Client: The target is a DUF721 domain-containing protein from Candidatus Yanofskybacteria: MFKSLNSRIAKKYGKIAKIQNTNIEIEKSFKSFMTEQFGPVAKNISCTVVYDNKANYAVFKFTNKTAANELSLRINELKRFLDKSGLKIGRIIIQ

My starting nanobody is: QVQLQESGGGLVQPGGSLRLSCAASGTLLKDKRVGWYRQAPGKERELVASISYKGRATYAESVEGRFTISRDNVKNTLYLQMNSLKPEDTAMYYCRDALADSWGQGTQVTVSS

Computed backbone of the complex, before any changes:
């Protein structure tokens, strides 16, 4: 009984940690993608990434409209780049 | 003042070829993230081909194997070689720095039998 409760708690923490790790991995992979595409100026492009694990989509929010518009033209390329990193995102939303 | 000027468009039959040029002045193309974009009537602009900061060429699926992007640093010119042209390639084609704020006038490509 005690072992079963601990197993359920550990399973729940493992799921929460996996969700947080996925967000971190998406951000790291996205920064690498931006650096490959745009070089050092990518540091000046502010973007917030939020991953919805239940619906399997990622929202990329930009403060710079030009960068947002350009990324929207590269969604398939970004999706392939993330997939090569082991991040299989069902849908990408640019804001 | 940085300027990118598109040329080389025209009317061509299906299966034909065209070579688009993008001449740059006021900057060196090797220092920019430039690509070819197109917009067909009633459709949104799409990225056709680009050269990334690290020099990797990528293509839209619809043109892969038929189009080739290249850069001539001596002439400071970006090219798009378009082979095996199809009616669906009909569009206004634009050369642009990926992070530019504006679009040029473009060069019209019309593929018609």
């Amino acid at each position: 009984m005690f072992k079963s409760l601990n197993s359920r708690i550990a399973k729940k923490y493992g799921k929460i940690a996996k969700i947080q790790n996925t967000n971190i991995e998406i951000e790291k992979s996205f920064k690498s993608f931006m650096t490959e595409q745009f070089g050092p100026v990518a540091k000046n492009i502010s973007c917030t990434v939020v991953y919805d694990n239940k619906a399997n989509y990622a929202v990329f929010k930009f403060t710079n409209k030009t960068a947002a518009n350009e990324l929207s033209l590269r969604i398939n390329e970004l999706k392939r780049f993330l997939d090569k990193s082991g991040l299989k995102i069902g849908r990408i939303i640019i804001q | 003042q940085v300027q990118l000027q598109e040329s080389g468009g025209g009317l061509v039959q299906p299966g034909g070829s065209l070579r688009l040029s993008c001449a740059a002045s006021g900057t060196l193309l090797k220092d920019k993230r430039v690509g070819w974009y197109r917009q067909a009537p009633g459709k949104e602009r799409e990225l056709v081909a680009s050269i990334s900061y690290k020099g990797r060429a990528t293509y839209a699926e619809s043109v892969e194997g038929r189009f080739t992007i290249s850069r001539d640093n001596v002439k400071n010119t970006l090219y798009l070689q378009m082979n095996s042209l199809k009616p669906e390639d009909t569009a206004m084609y634009y050369c642009r720095d990926a992070l530019a704020d504006s679009w040029g006038q473009g060069t019209q490509v019309t593929v018609s039998s």

How does it sit?

Consultant: It lies against a mostly helical surface. The structures are computed, and so is every verdict on whether binding improves, declines or holds. Numbering runs sequentially along each chain, without an antibody scheme.

The binder's CDR2 follows the target's stretch from Glu36 to Pro40, while its Thr58 reaches Glu77. Binder Arg33 in CDR1, with Ala98 and Leu99 in CDR3, surrounds the target's Phe38. From the framework, Tyr37 meets the target's Glu70 and Leu73, and Leu47 rests against Arg74.

Client: Taking that as the current lead, does A100F make a better binder?

Consultant: No, it is predicted to be a poorer one. The binder's Ala100, in CDR3, only grazes the target's Thr66. With phenylalanine there is no dependable pose, so the contacts cannot say why, though the ring may be too bulky for this edge.

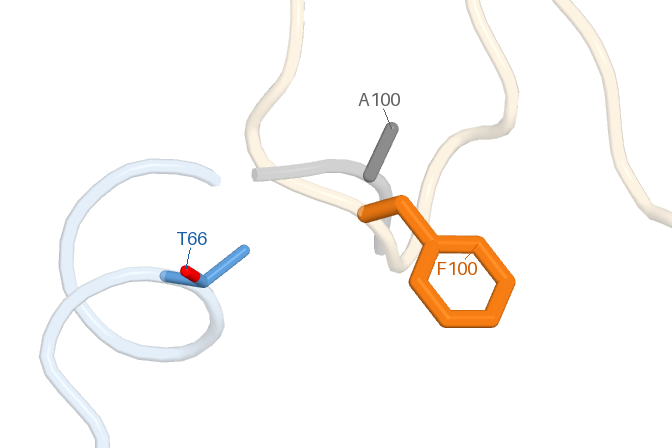
A100F laid onto the earlier design's pose near Thr66, with the old side chain gray, the new one orange and target residues blue. Each close-up shows one of several predicted models, with close polar atoms joined by dashes; the description keeps to bonds found in a majority of the models.

Client: Does binding rise after R96K?

Consultant: No, predicted binding stays about flat. The binder's Arg96 forms a salt bridge with the target's Glu70. Lysine keeps the positive charge, but its pose is too uncertain to show whether the bridge survives. The current lead stays.

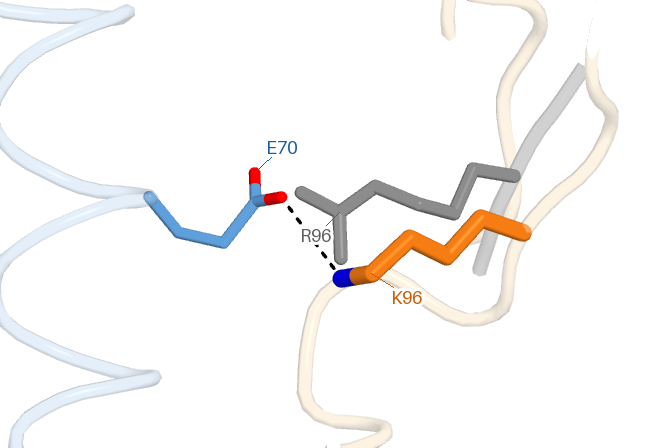
R96K beside the target's Glu70.

Client: Does the A57I/T58N candidate outperform the current lead?

Consultant: Yes, it outperforms in the predictions and becomes the current lead. Both replacements are in CDR2. Position 57 has no steady target contact before or after, and Asn58 stays against the target's Glu77 without threonine's hydrogen bond. Nearby, binder Ser52 gains hydrogen bonds to the backbone and side chain of Glu36, while Arg33 loses the target's Gln37 and Leu99 loses Ile45. The loop may be better seated, but neither replacement can be credited alone.

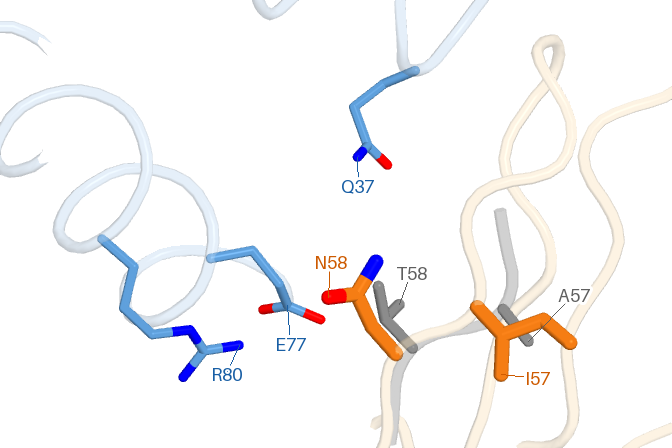
A57I/T58N with the target's Gln37, Glu77 and Arg80.

Client: Is R56M/L99Y better, worse or the same?

Consultant: Far worse, by prediction. Methionine cannot keep binder Arg56's salt bridge to the target's Glu36, and tyrosine puts a larger, more polar group where Leu99 nestles against the target's Phe38. No reliable pose emerges, and either replacement could be responsible.

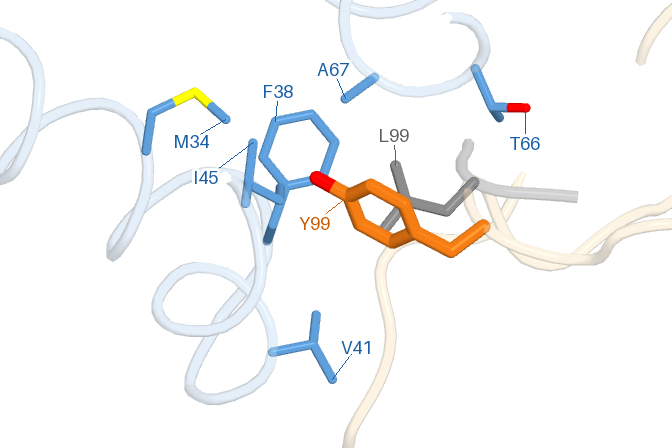
L99Y among target residues including Phe38, Ile45 and Ala67.

Client: Could K54W/N58S weaken the interaction?

Consultant: Yes, it likely weakens it greatly in the model. The binder's Lys54 lies against the target's Glu36, and their backbones share a hydrogen bond. Tryptophan might disturb that fit, while serine offers less to Glu77 than the binder's Asn58 does. The candidate cannot be placed with confidence, so both explanations are tentative.

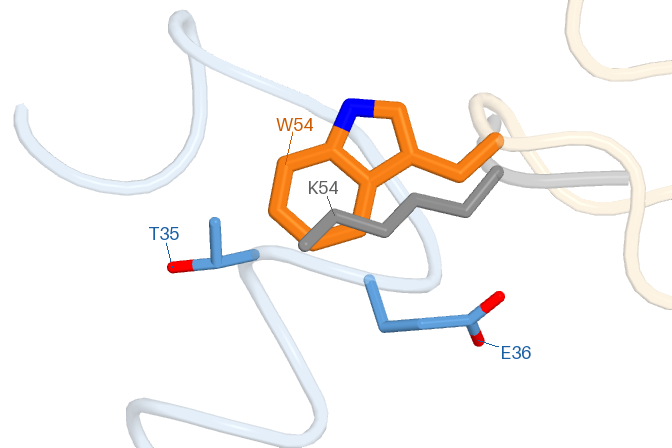
K54W near the target's Thr35 and Glu36.

Client: Any binding penalty from R56S?

Consultant: Yes, a predicted penalty. Binder Arg56 pairs with the target's Glu36, despite lying near the like-charged Lys84, whereas serine only brushes Gln37. Binder Arg33 picks up Gln37 but approaches the positive Arg74, and the framework loses contacts with Leu73 and Arg74. In this design, the salt bridge may help hold the whole binder in position.

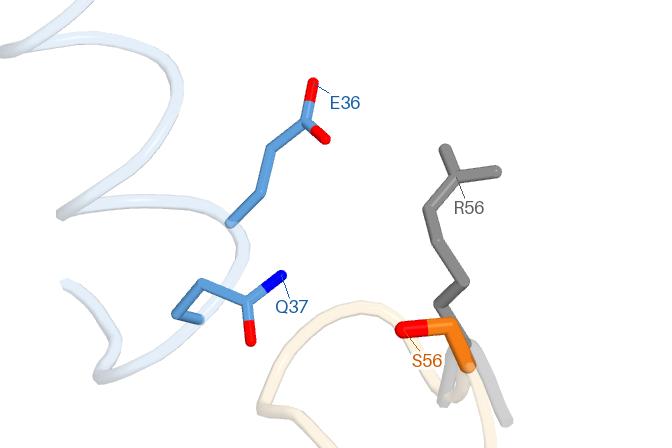
R56S with the target's Glu36 and Gln37.

Client: Does S50K give a better binder than the current lead?

Consultant: No, the model makes it poorer. The binder's Ser50, in CDR2, sits just at the reach of the target's Arg74 and Glu77. Lysine adds a salt bridge to Glu77 and a hydrogen bond to Gln37, but presses its positive charge against Arg74. Crowding or repulsion may outweigh the new bonds.

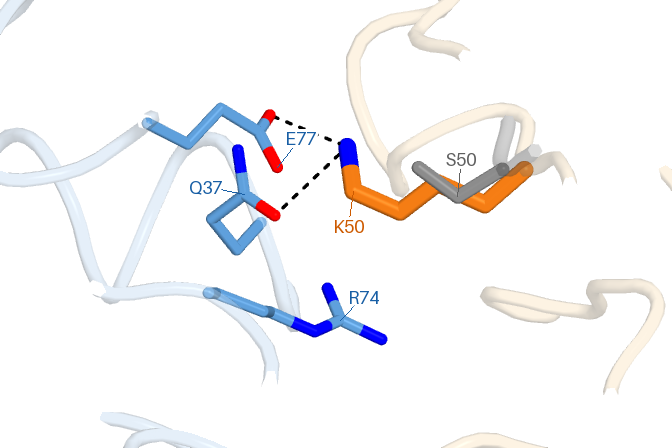
S50K among the target's Gln37, Arg74 and Glu77.

Client: Does binding go up with N58H/A98N?

Consultant: No, it is predicted to fall sharply. Histidine brings a ring to the binder's contact with target Glu77, and asparagine puts a polar amide where little Ala98 fits against the target's Phe38 and Glu70. That space may be too tight, but with two replacements and no trustworthy pose, the cause stays open.

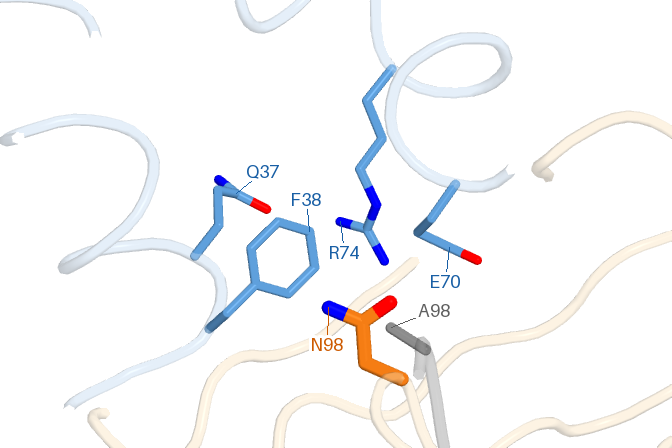
A98N laid onto the earlier design's pose, near Gln37, Phe38, Glu70 and Arg74.

Client: Does R33D/Y53F beat the current lead?

Consultant: No, it underperforms badly in the predictions, and its placement is unresolved. Aspartate puts a short, negative side chain where binder Arg33 leans on the target's hydrophobic Phe38, plausibly a poor match. Phenylalanine keeps the ring that binder Tyr53 lays over Phe38, Gly39 and Pro40, but drops the hydroxyl. Their effects cannot be separated.

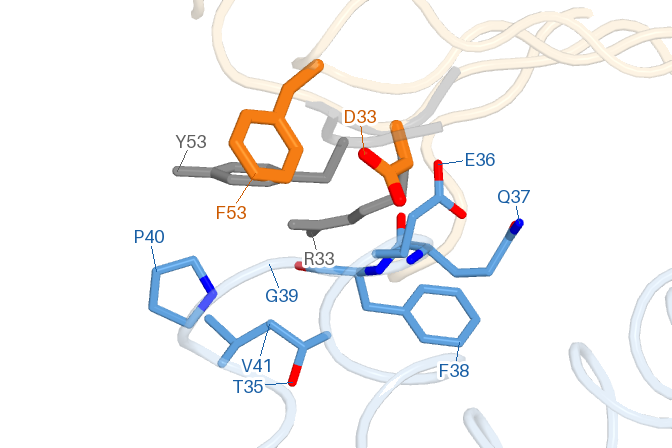
R33D/Y53F laid onto the earlier design's pose, along the target's stretch from Thr35 to Val41.

Client: Where does S50E/S52Q fall: better, worse or the same?

Consultant: The computed result is far worse. Binder Glu50 gains a salt bridge to the target's Arg74 but sits near the like-charged Glu77. Gln52 loses serine's hydrogen bonds to Glu36, and binder Tyr53 and Lys54 lose their backbone bonds to it too. Although binder Arg33 finds new bonds to Gln37 and Glu77, these apparently cannot make up for CDR2 coming loose.

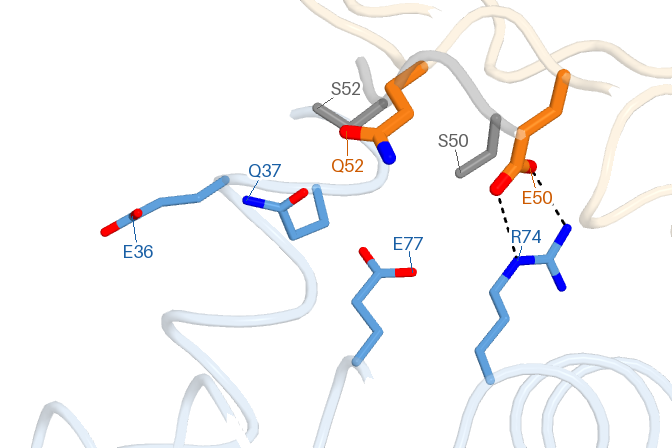
S50E/S52Q with the target's Glu36, Gln37, Arg74 and Glu77.

Client: Might S52D weaken binding?

Consultant: Yes, a large weakening is predicted, with no settled pose. The hydroxyl of binder Ser52 can donate a hydrogen bond to the target's Glu36. Aspartate normally cannot, and it brings a negative charge up to another, so this site probably needs a small donor.

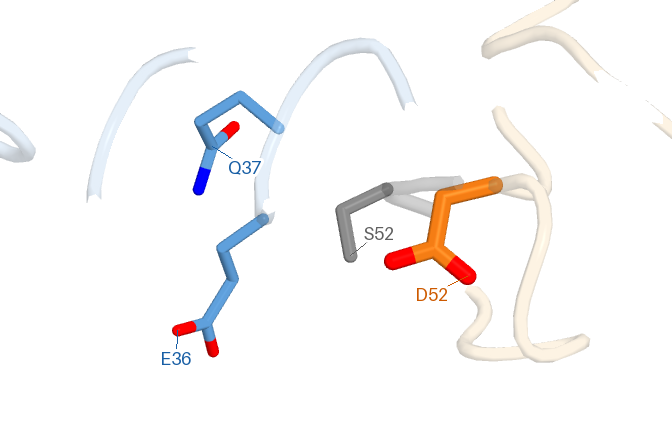
S52D beside the target's Glu36 and Gln37.

Client: Is there a cost to Y53H/D101G?

Consultant: Yes, a heavy predicted cost. Histidine offers a smaller, more polar ring to the target's Phe38, Gly39 and Pro40, and glycine removes the CDR3 side chain that hydrogen-bonds to the target's Thr66. The model finds no convincing arrangement, and either loss could matter.

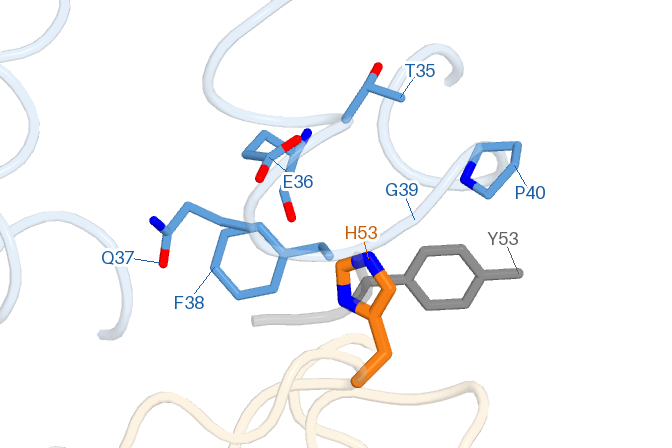
Y53H along the target's stretch from Thr35 to Pro40.

Client: Is Y53M alone an improvement on the current lead?

Consultant: No, it is predicted to be a much poorer binder, with an uncertain pose. This isolates the binder's position 53. Methionine can make the same backbone bonds in principle, so I infer that tyrosine's broad, flat side chain matters, covering the target's Gly39 and Pro40 and perhaps steadying the loop.

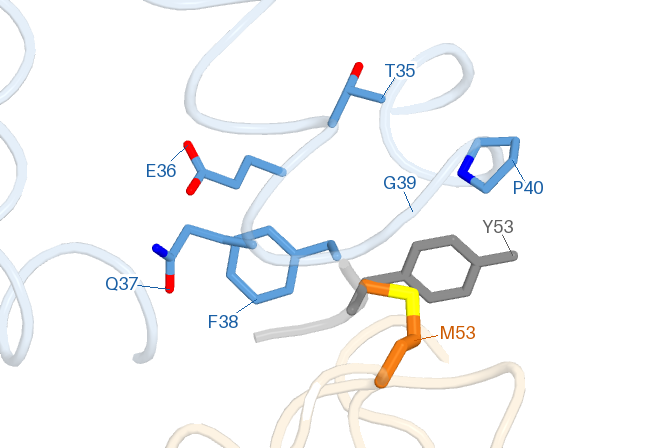
Y53M next to target residues including Phe38, Gly39 and Pro40.

Client: Does S50Q raise binding?

Consultant: No, modelled binding falls. Glutamine hydrogen-bonds to the target's Gln37 and Arg74, but in CDR3 the binder's Ala98 loses Glu70 and its Asp101 loses Thr66. Positive, negative and neutral replacements at position 50 have now all appeared in poorer candidates, which suggests that length is a problem.

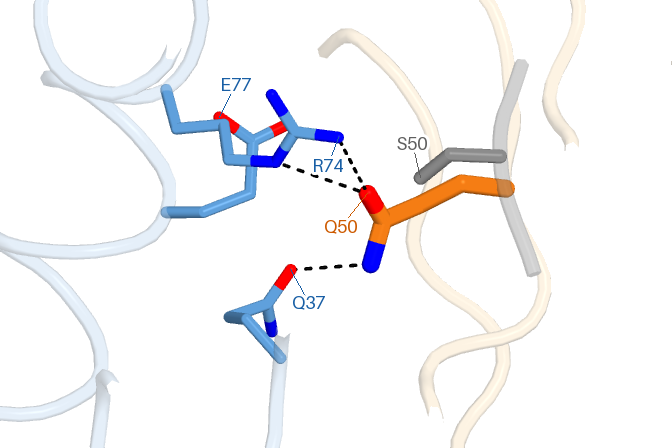
S50Q among the target's Gln37, Arg74 and Glu77.

Client: Does R33L outperform the current lead?

Consultant: Yes, by a wide predicted margin, and it becomes the current lead. Where binder Arg33 touches only the target's Phe38, leucine fits against Gln37, Phe38 and Arg74. A compact hydrophobic group probably suits the aromatic ring and spares Arg74 a positive neighbor.

Binder Ser50 now hydrogen-bonds to Arg74, Asn58 does so to Arg80, and Leu99 reaches Ala67. The gain comes despite losing binder Arg96's salt bridge, Ala98's contact with Phe38 and Tyr53's backbone bond to Glu36.

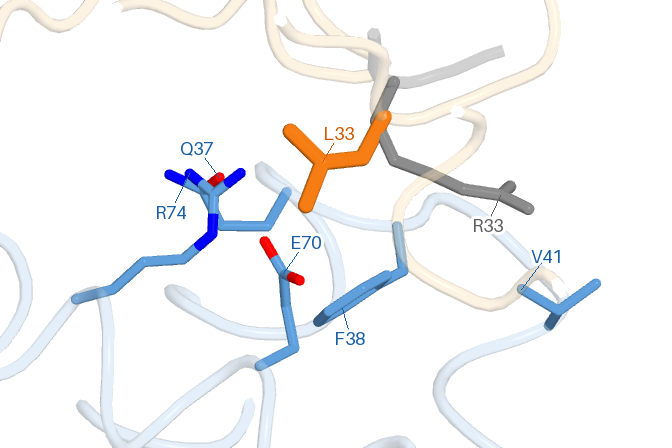
R33L among the target's Gln37, Phe38, Val41, Glu70 and Arg74.

Client: Is S52L/N58Y better, worse or about equal?

Consultant: Much worse, in the predictions. Binder Leu52 touches the target's Gln37 but loses the bonds to Glu36, and Tyr58 rests on Glu77 without asparagine's bonds to Glu77 and Arg80. The contacts given up with R33L return, yet binder Leu33 and Ser50 both lose Arg74. Together, the larger side chains seem to undo the closer fit.

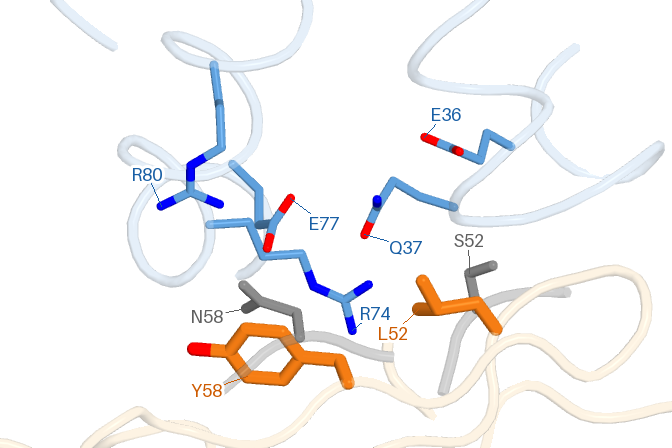
S52L/N58Y with the target's Glu36, Gln37, Arg74, Glu77 and Arg80.

Client: Could R56S/D101P weaken the interaction?

Consultant: Unlikely; it is expected to stay similar, so the current lead stands. Binder Ser56 trades the salt bridge for a hydrogen bond to the target's Glu36, and Pro101 gives up only a faint touch on Thr66. Unlike in the earlier R56S candidate, serine keeps hold of Glu36, which may explain the difference. Either Leu33 or Pro101 in the binder could be behind that.

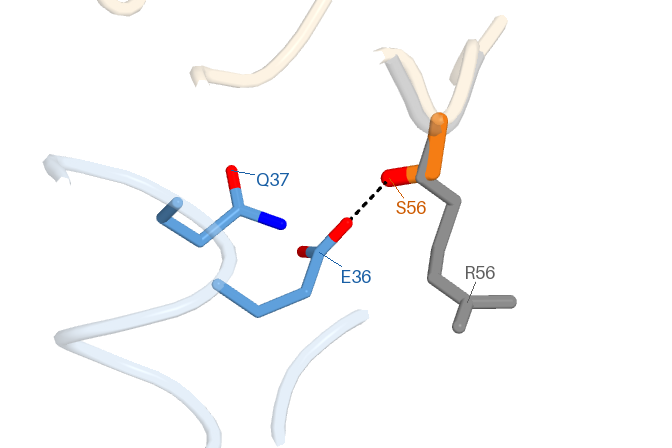
R56S near the target's Glu36 and Gln37.

Client: Any penalty from L33A/Y53R?

Consultant: Yes, a severe one is predicted. Alanine is probably too short to fill the binder's spot among target Gln37, Phe38 and Arg74, and arginine puts a flexible, charged chain where the tyrosine ring covers Pro40. Without a credible pose, the blame cannot be divided.

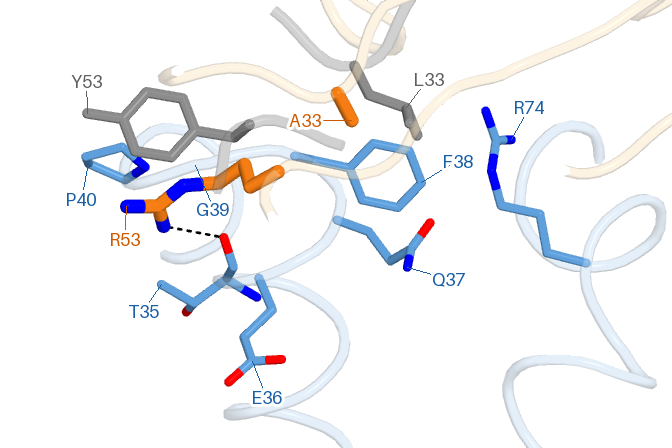
L33A/Y53R with the target's stretch from Thr35 to Pro40 and its Arg74.

Client: Which design comes out best overall?

Consultant: The one carrying R33L/A57I/T58N. It is predicted to bind far better than the starting design, although its modelled interface is only moderately confident. Its sequence is: QVQLQESGGGLVQPGGSLRLSCAASGTLLKDKLVGWYRQAPGKERELVASISYKGRINYAESVEGRFTISRDNVKNTLYLQMNSLKPEDTAMYYCRDALADSWGQGTQVTVSS

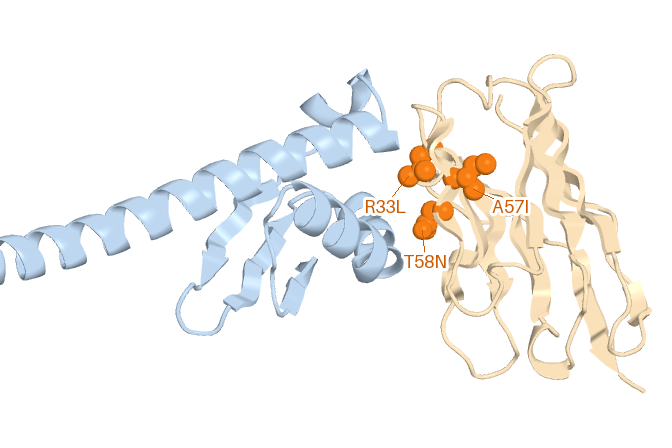
The whole final complex, with the target pale blue, the binder pale orange and the side chains that differ from the start as orange spheres.

Client: What does this target want from a binder?

Consultant: The predictions favor hydrophobic cover around the target's Phe38, from leucines at binder positions 33 and 99 and from Tyr53, which extends over Gly39 and Pro40. They also favor a close polar hold on the target's Glu36, through a small donor at binder position 52, the backbone at 54, and a side chain at 56 that keeps a salt bridge or hydrogen bond.

Along the target's helix from Glu70 to Arg80, the favored design uses framework Tyr37 and Leu47, a small Ser50 facing Arg74, and Asn58 bonding to Glu77 and Arg80. That asparagine's benefit is never separated from Ile57's.

The predictions argue against charge at binder position 33, long side chains at 50, acid or bulk at 52, giving up tyrosine at 53, and a large ring at 100. An added salt bridge or hydrogen bond does not appear to pay when it unsettles the surrounding fit.